User: I have an antibody Fv designed against a YqgF/RNase H-like domain-containing protein from Ignisphaera aggregans, possibly just one domain of it.

Target: MDILNSYRALIKGIDENIKKINGIVLVDENGLKYINEMHIEIDGMILNIDVVGVEKSAIMSLIFSRTLSSEIKNIIIGIDYGEKIGLAVLVNSDIVFINSYRDRAIVLKIIKMFINSIDSARKIVRIGLPTKSHKGYNDFVNKLTNLLGDNVVIEFISENGSSRRKIGINGKKIDEDSLAAINIALQRVYNDEI

Starting design: VH: EVQLVESGGGLVKPGGSLRLSCAASGFTFGDNPMNWVRQAPGKGLEWVGRIQSKADGFPTDYAAPVKGRFTISRDDSKNTLYLQMNSLKSEDTAVYYCTTPNPGSRYAETFGYWGQGTLVTVSS VL: QSVLTQPPSVSGAPGQRVTISCTGSSSNNGLGGFVYWYQQLPGTAPKLIIYGDNKRPSGVPDRFSASKSGPSASLAITGLQAEDEADYYCQSIGGISDGLFVFGTGTKVTVL

Computed backbone of the complex, before any changes:
Amino acid sequence: MDILNSYRALIKGIDENIKKINGIVLVDENGLKYINEMHIEIDGMILNIDVVGVEKSAIMSLIFSRTLSSEIKNIIIGIDYGEKIGLAVLVNSDIVFINSYRDRAIVLKIIKMFINSIDSARKIVRIGLPTKSHKGYNDFVNKLTNLLGDNVVIEFISENGSSRRKIGINGKKIDEDSLAAINIALQRVYNDEI
Amino acid sequence: EVQLVESGGGLVKPGGSLRLSCAASGFTFGDNPMNWVRQAPGKGLEWVGRIQSKADGFPTDYAAPVKGRFTISRDDSKNTLYLQMNSLKSEDTAVYYCTTPNPGSRYAETFGYWGQGTLVTVSS
Amino acid sequence: QSVLTQPPSVSGAPGQRVTISCTGSSSNNGLGGFVYWYQQLPGTAPKLIIYGDNKRPSGVPDRFSASKSGPSASLAITGLQAEDEADYYCQSIGGISDGLFVFGTGTKVTVL
Repeated sequence: MDILNSYRALIKGIDENIKKINGIVLVDENGLKYINEMHIEIDGMILNIDVVGVEKSAIMSLIFSRTLSSEIKNIIIGIDYGEKIGLAVLVNSDIVFINSYRDRAIVLKIIKMFINSIDSARKIVRIGLPTKSHKGYNDFVNKLTNLLGDNVVIEFISENGSSRRKIGINGKKIDEDSLAAINIALQRVYNDEI
Repeated sequence: EVQLVESGGGLVKPGGSLRLSCAASGFTFGDNPMNWVRQAPGKGLEWVGRIQSKADGFPTDYAAPVKGRFTISRDDSKNTLYLQMNSLKSEDTAVYYCTTPNPGSRYAETFGYWGQGTLVTVSS
Repeated sequence: QSVLTQPPSVSGAPGQRVTISCTGSSSNNGLGGFVYWYQQLPGTAPKLIIYGDNKRPSGVPDRFSASKSGPSASLAITGLQAEDEADYYCQSIGGISDGLFVFGTGTKVTVL
């Protein structure tokens, strides 16, 4: 899993927290590849999702390193479905994770990891309506719905006319699929800030 | 038991204004989005607009025919939804329903509970 | 403008099966979101009878069922009864420019 791979890589290899969000933060997706190889690039957590206990601890550490609040009020996950699936996780409106994947199973596993690591919060998954017919969309939504408990709200967001603006996080450019996922999570169209 | 009770309907001339209210009870009003849906006599259902909860920052959305003329607001301390209708036209004649999703439902895009409606007639 | 298309009416004798189609337009990319169905008895407010494509709220008889395939959804009523005579609407999410929610054109069910 990309999150677990990122978390494990940060634990093993980084002798210096040279510039990331800092502190006890291991690294978000933005910092994984950047830290492992040079600087902020989304690539490769090299952690197996089957790592027991470490998974929840890594998720909660990531969340608390990215939020300004000591309490988790809500988690909102945005999904931009397509050939490459954009995924954004927001906690109390703070971006705690963004990435894009071609493998639908990886996306579903990451969503489950975040949702199951949080016990008491408003939990919402927002998925963009496809602008084109995409094979496997309905199957993905069905699997997502069955994967998540009844306490997780599922909302569909229209992207008609949405602008894909470049937004930096710590000076790093965000790809279009990740940006769309952020906008879906925030229910925004033509928005250039988060 | 969830209850939604609309009031404020009546006869108004074109160009006039009306304010509708919806009193809500039996659920946590402040946690739920609220909608207005209308139905012209003998016609189908038409969504009018939505106001989301405090957790989302109270954003509003409107159907094109009413945008700029209608304003949705809510007062969570009074468990009341409002619809301010200005510059009314004859095509605004309808029964107006307030609706909400089933509280606690994962299906937020549903109209689970409905009031009985209030009639607005716009006629010269 | 995007609408969900339904037949204007269907009819059946008591005990029979009727189906009501609901078809999304190409401008709404068919039916990408969940589909919901409402029953409106004469002189009353609508009542939710199907949610999340095919699920029934408590108290709705199991002779009501629904399915969704591609751009189309269908409501089926088996064992038709006189009390099923009503107007039926499908609903789903629409585009922002066309409004957030879109209802079907409505179908009158007549019990012969």

How does it sit?

Model: The structures here are computed, and every outcome comes from comparing predicted interfaces rather than from measurement. Numbering is sequential along each chain.

In CDR-H3, heavy R106 forms a salt bridge with target D150 and hydrogen-bonds to the backbone of T145, L148, G149 and V152, while its own backbone pairs with I154. Heavy E109 lies against target E155 and F156, bonding to the latter's backbone. In CDR-H2, heavy A55 rests on target R122, and heavy D56 pairs with R122 and R126. Light F34 and I93 cover a hydrophobic patch of target L129, V141, I154 and F156, and light N29 meets target P130.

User: What do heavy R106M and E109L do?

Model: They are predicted to destabilize the complex severely, and the variant cannot be placed reliably. Methionine and leucine are nonpolar, so neither can reproduce the original side chains' polar bonds to the target. Either loss could be responsible.

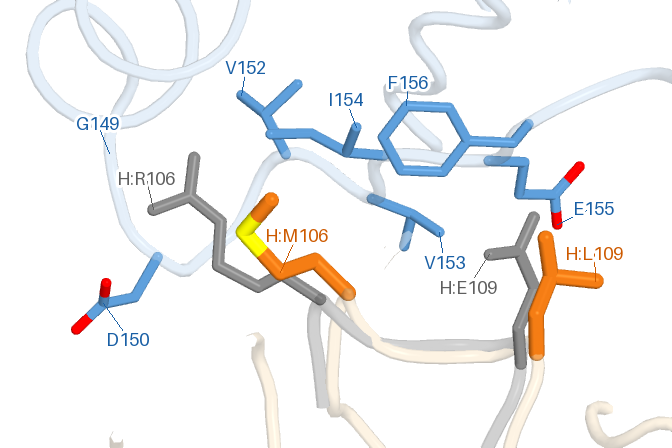
Heavy R106M and E109L overlaid on the baseline pose near target D150 and F156, with old side chains gray, new ones orange and target residues blue. Dashes in these pictures mark polar contacts in a single prediction; the text goes by what most predictions agree on, which may be fewer bonds.

User: How about heavy A108P with light I93F?

Model: This variant ranks far worse, with no dependable pose. Heavy A108 only grazes target V153 and E155, but proline could distort CDR-H3. In CDR-L3, phenylalanine may be too bulky for isoleucine's place against target L129 and F156.

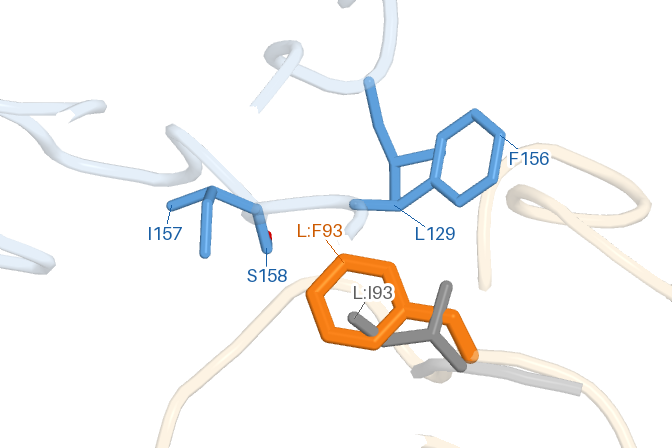
Light I93F overlaid on the baseline pose, beside target L129 and F156.

User: And heavy Y107F with light N29S?

Model: The pair is predicted to be tolerated, ranking about level, so the baseline stays. Heavy Y107 merely brushes target T145, and light N29, in CDR-L1, bonds to the backbone of P130. Neither replacement keeps a steady contact, and heavy R106 loses its bond to V152, so these interactions look dispensable.

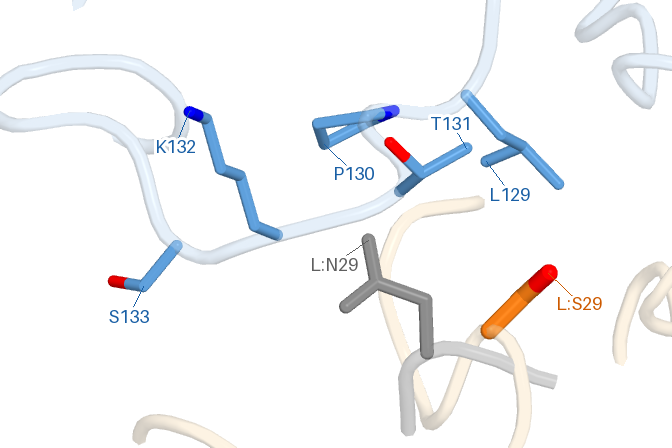
Light N29S beside target P130 and its loop.

User: What about heavy A55D, light G32V and light F34I?

Model: Together they underperform badly in silico, leaving the pose uncertain. Aspartate might suit neighboring target R122, but isoleucine lacks the ring that light F34 spreads over V141, I154 and F156. Branched valine could also strain CDR-L1 where glycine skims the target. No single cause can be assigned.

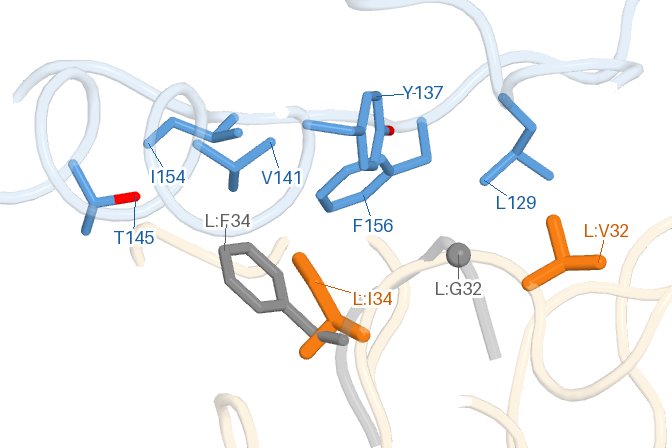
Light F34I and G32V overlaid on the baseline pose, near target Y137, V141 and F156.

User: How do heavy R106N, light N29P and light G32S fare?

Model: They rank far worse, and no reliable pose emerges. Asparagine is neutral and probably too short for arginine's bonds around target D150. Proline gives up the side-chain bond to P130, and both light mutations may reshape CDR-L1.

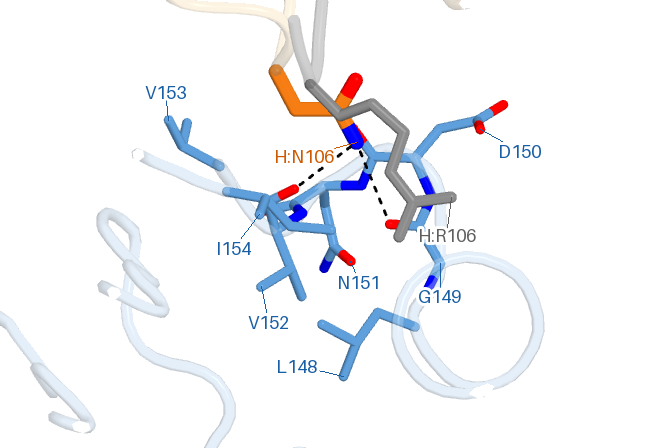
Heavy R106N near target G149, D150 and V152.

User: What happens with light G32L and I93V?

Model: This variant ranks better and becomes the baseline. Where glycine hardly reaches the target, leucine nestles against L129, P130 and Y137, while the smaller valine keeps isoleucine's contacts with L129 and F156. Fuller hydrophobic coverage plausibly explains the gain, though the mutations are not tested apart. It comes despite light N29 easing away from target P130, and heavy E109 from E155.

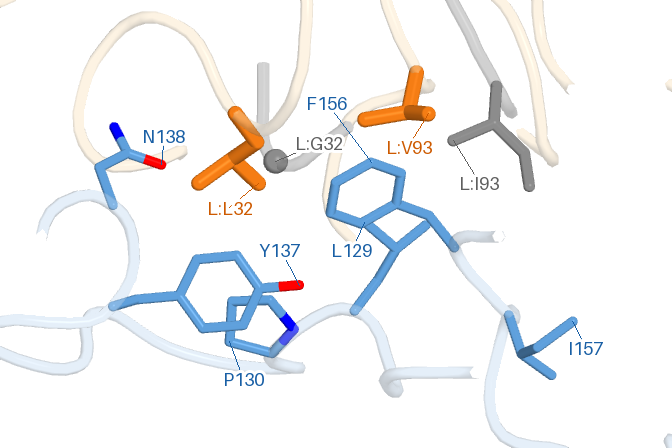
Light G32L and I93V among target L129, P130, Y137 and F156.

User: And heavy R106G with A108Y?

Model: They are predicted to be highly damaging, with no trustworthy placement. Glycine removes the side chain that engages target D150 and the nearby backbone. Tyrosine may also crowd E155, which heavy A108 now rests against.

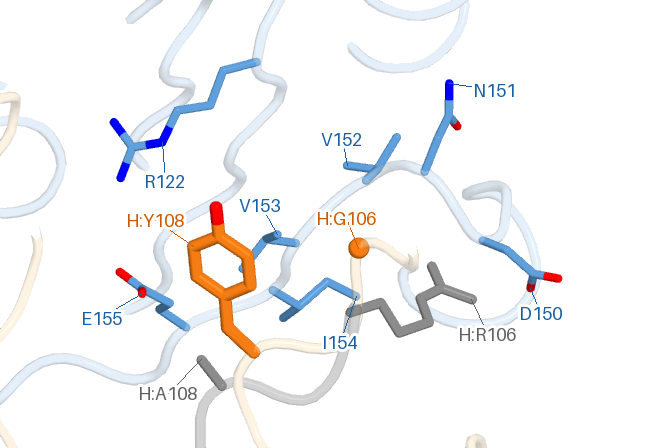
Heavy R106G and A108Y near target D150, V153 and E155.

User: What about heavy R106N and light N29P on this baseline?

Model: The variant ranks far worse and its pose is unresolved. Light N29 now only grazes target S133 and H134, so losing arginine's bonds seems the likelier cause, although proline could still disturb its loop.

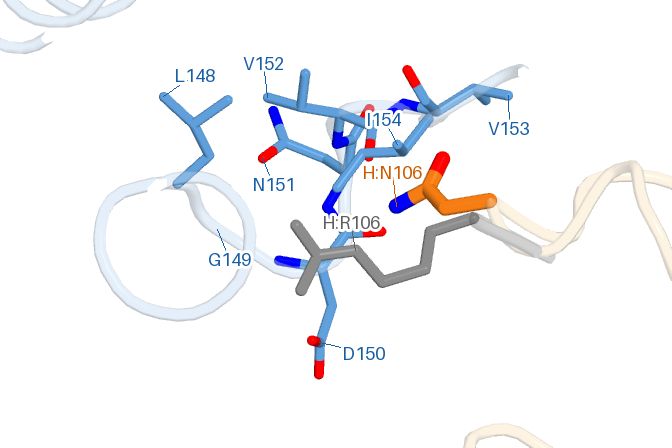
Heavy R106N overlaid on the baseline pose, near target G149, D150 and V152.

User: How do heavy S53G and D56N compare?

Model: They underperform by a wide margin in silico. Aspartate's salt bridges to target R122 and R126 give way to a hydrogen bond between asparagine and R126, suggesting that this basic patch wants a negative charge. Glycine also drops serine's faint contact with R122 and may loosen CDR-H2.

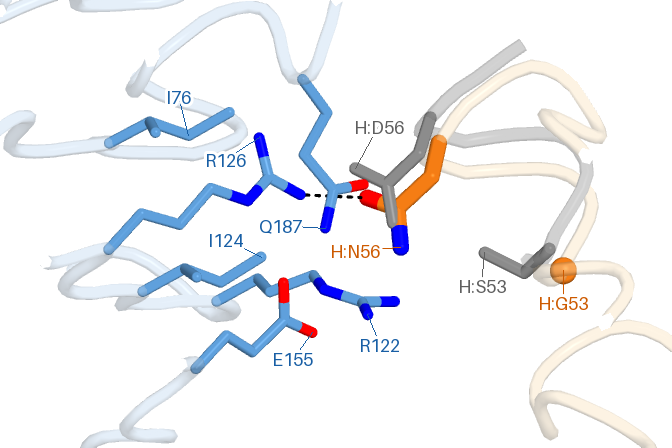
Heavy D56N and S53G near target R122 and R126.

User: What do heavy Q52S and light G33L do?

Model: A large destabilization of the complex is predicted, without a dependable pose. In CDR-H2, heavy Q52 hydrogen-bonds to target Q187 in the baseline, a reach that serine probably lacks. Light G33 lies at the edge of target N138 and F156, where leucine may not fit.

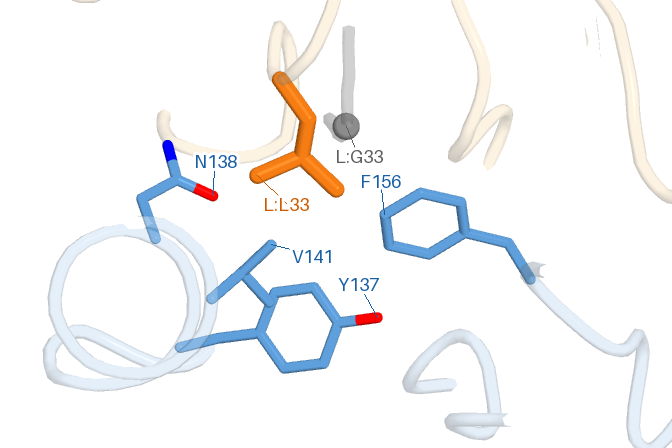
Light G33L near target N138 and F156.

User: And heavy A108R with light I96S and L100F?

Model: This variant outperforms the baseline in silico and replaces it, keeping all three mutations. Alanine simply touches target E155, whereas arginine forms a salt bridge with it and lies along V153, albeit near the like charge of R122. Heavy E109 also regains contact with E155. In CDR-L3, serine gives up isoleucine's contact with target T131, and phenylalanine, like leucine, only skims F156 and S158. The salt bridge is the likeliest benefit, but it is not isolated.

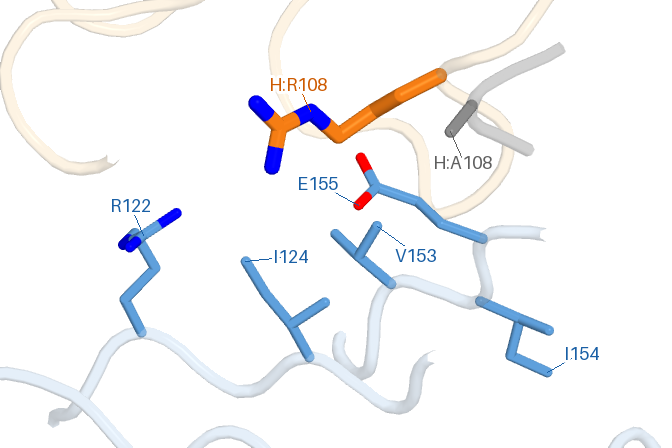
Heavy A108R among target R122, V153 and E155.

User: How about heavy R106K with light L31R?

Model: It ranks worse. Lysine keeps the salt bridge to target D150 and the bonds to T145, L148 and I154, but misses G149 and V152, perhaps because it lacks arginine's broad hydrogen-bonding head. Light R31 meets target P130, where leucine only brushed N138, and light G94 gains a bond to S158. However, light L32 loses P130 and Y137, so either chain could account for the drop.

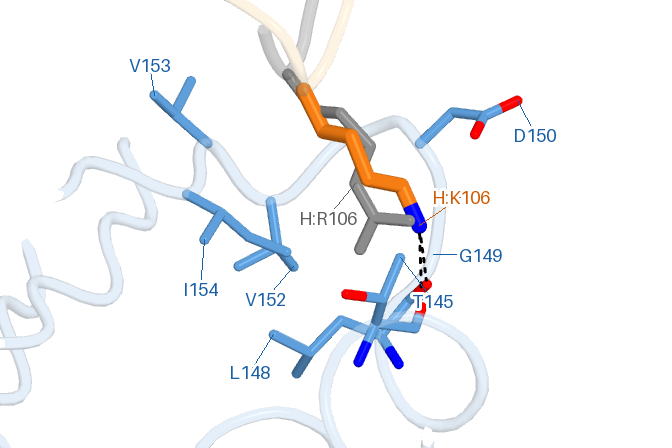
Heavy R106K near target T145, L148 and D150.

User: What about heavy R106N with light F100L?

Model: The pair is predicted to be severely damaging, leaving no reliable placement. Light F100L restores the leucine of earlier baselines at a marginal contact, which points to the loss of arginine's network around target D150 as the main cause.

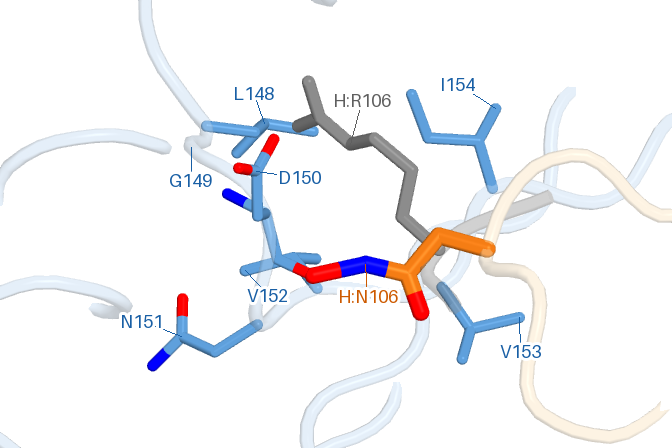
Heavy R106N near target L148, D150 and V152.

User: And heavy S105I, heavy R108Y and light S96D?

Model: They rank far worse, with the pose in doubt. Tyrosine cannot keep the salt bridge to target E155. Both serines have only glancing contacts, heavy S105 with target V153 and light S96 with S158 and N160, so the contacts say little about their replacements.

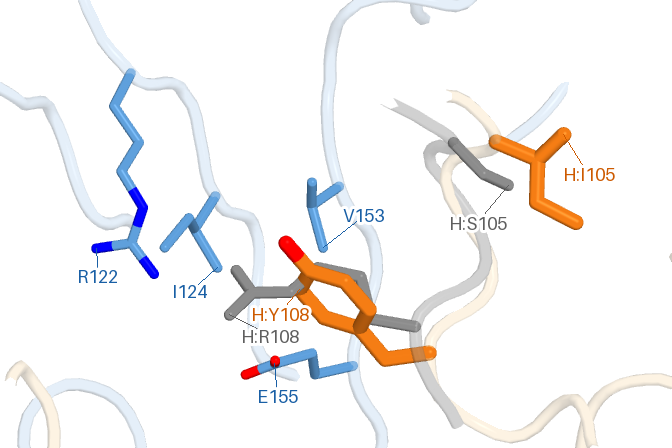
Heavy R108Y and S105I near target R122, V153 and E155.

User: Which design comes out best, and what does this target want?

Model: The best carries heavy A108R and light G32L, I93V, I96S and L100F. It ranks far better than the start, with a moderately confident predicted interface.

Final design: VH: EVQLVESGGGLVKPGGSLRLSCAASGFTFGDNPMNWVRQAPGKGLEWVGRIQSKADGFPTDYAAPVKGRFTISRDDSKNTLYLQMNSLKSEDTAVYYCTTPNPGSRYRETFGYWGQGTLVTVSS VL: QSVLTQPPSVSGAPGQRVTISCTGSSSNNGLLGFVYWYQQLPGTAPKLIIYGDNKRPSGVPDRFSASKSGPSASLAITGLQAEDEADYYCQSVGGSSDGFFVFGTGTKVTVL

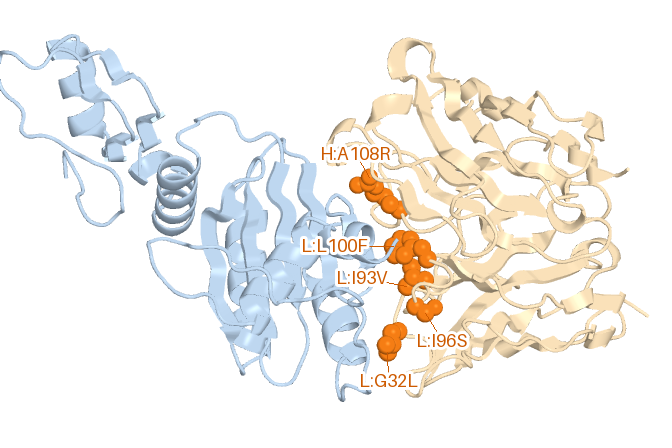
The final complex, with the target pale blue, the binder pale orange and side chains that differ from the start as orange spheres.

The predictions favor arginine at heavy 106 to engage target D150 and the surrounding backbone, an acid at heavy 56 facing R122 and R126, and arginine at heavy 108 facing E155. Heavy Q52 and E109 add hydrogen bonds to target Q187 and F156. On the light chain, they favor leucine at 32, an aromatic ring at 34 and a compact aliphatic residue at 93, covering the hydrophobic surface around target L129, Y137 and F156. Heavy 107 and light 29 appear more forgiving.

They argue against replacing heavy R106, neutralizing heavy D56, putting proline or tyrosine at heavy 108, or adding bulk at light 33 or 93. Every variant combines mutations, so these preferences remain inferences.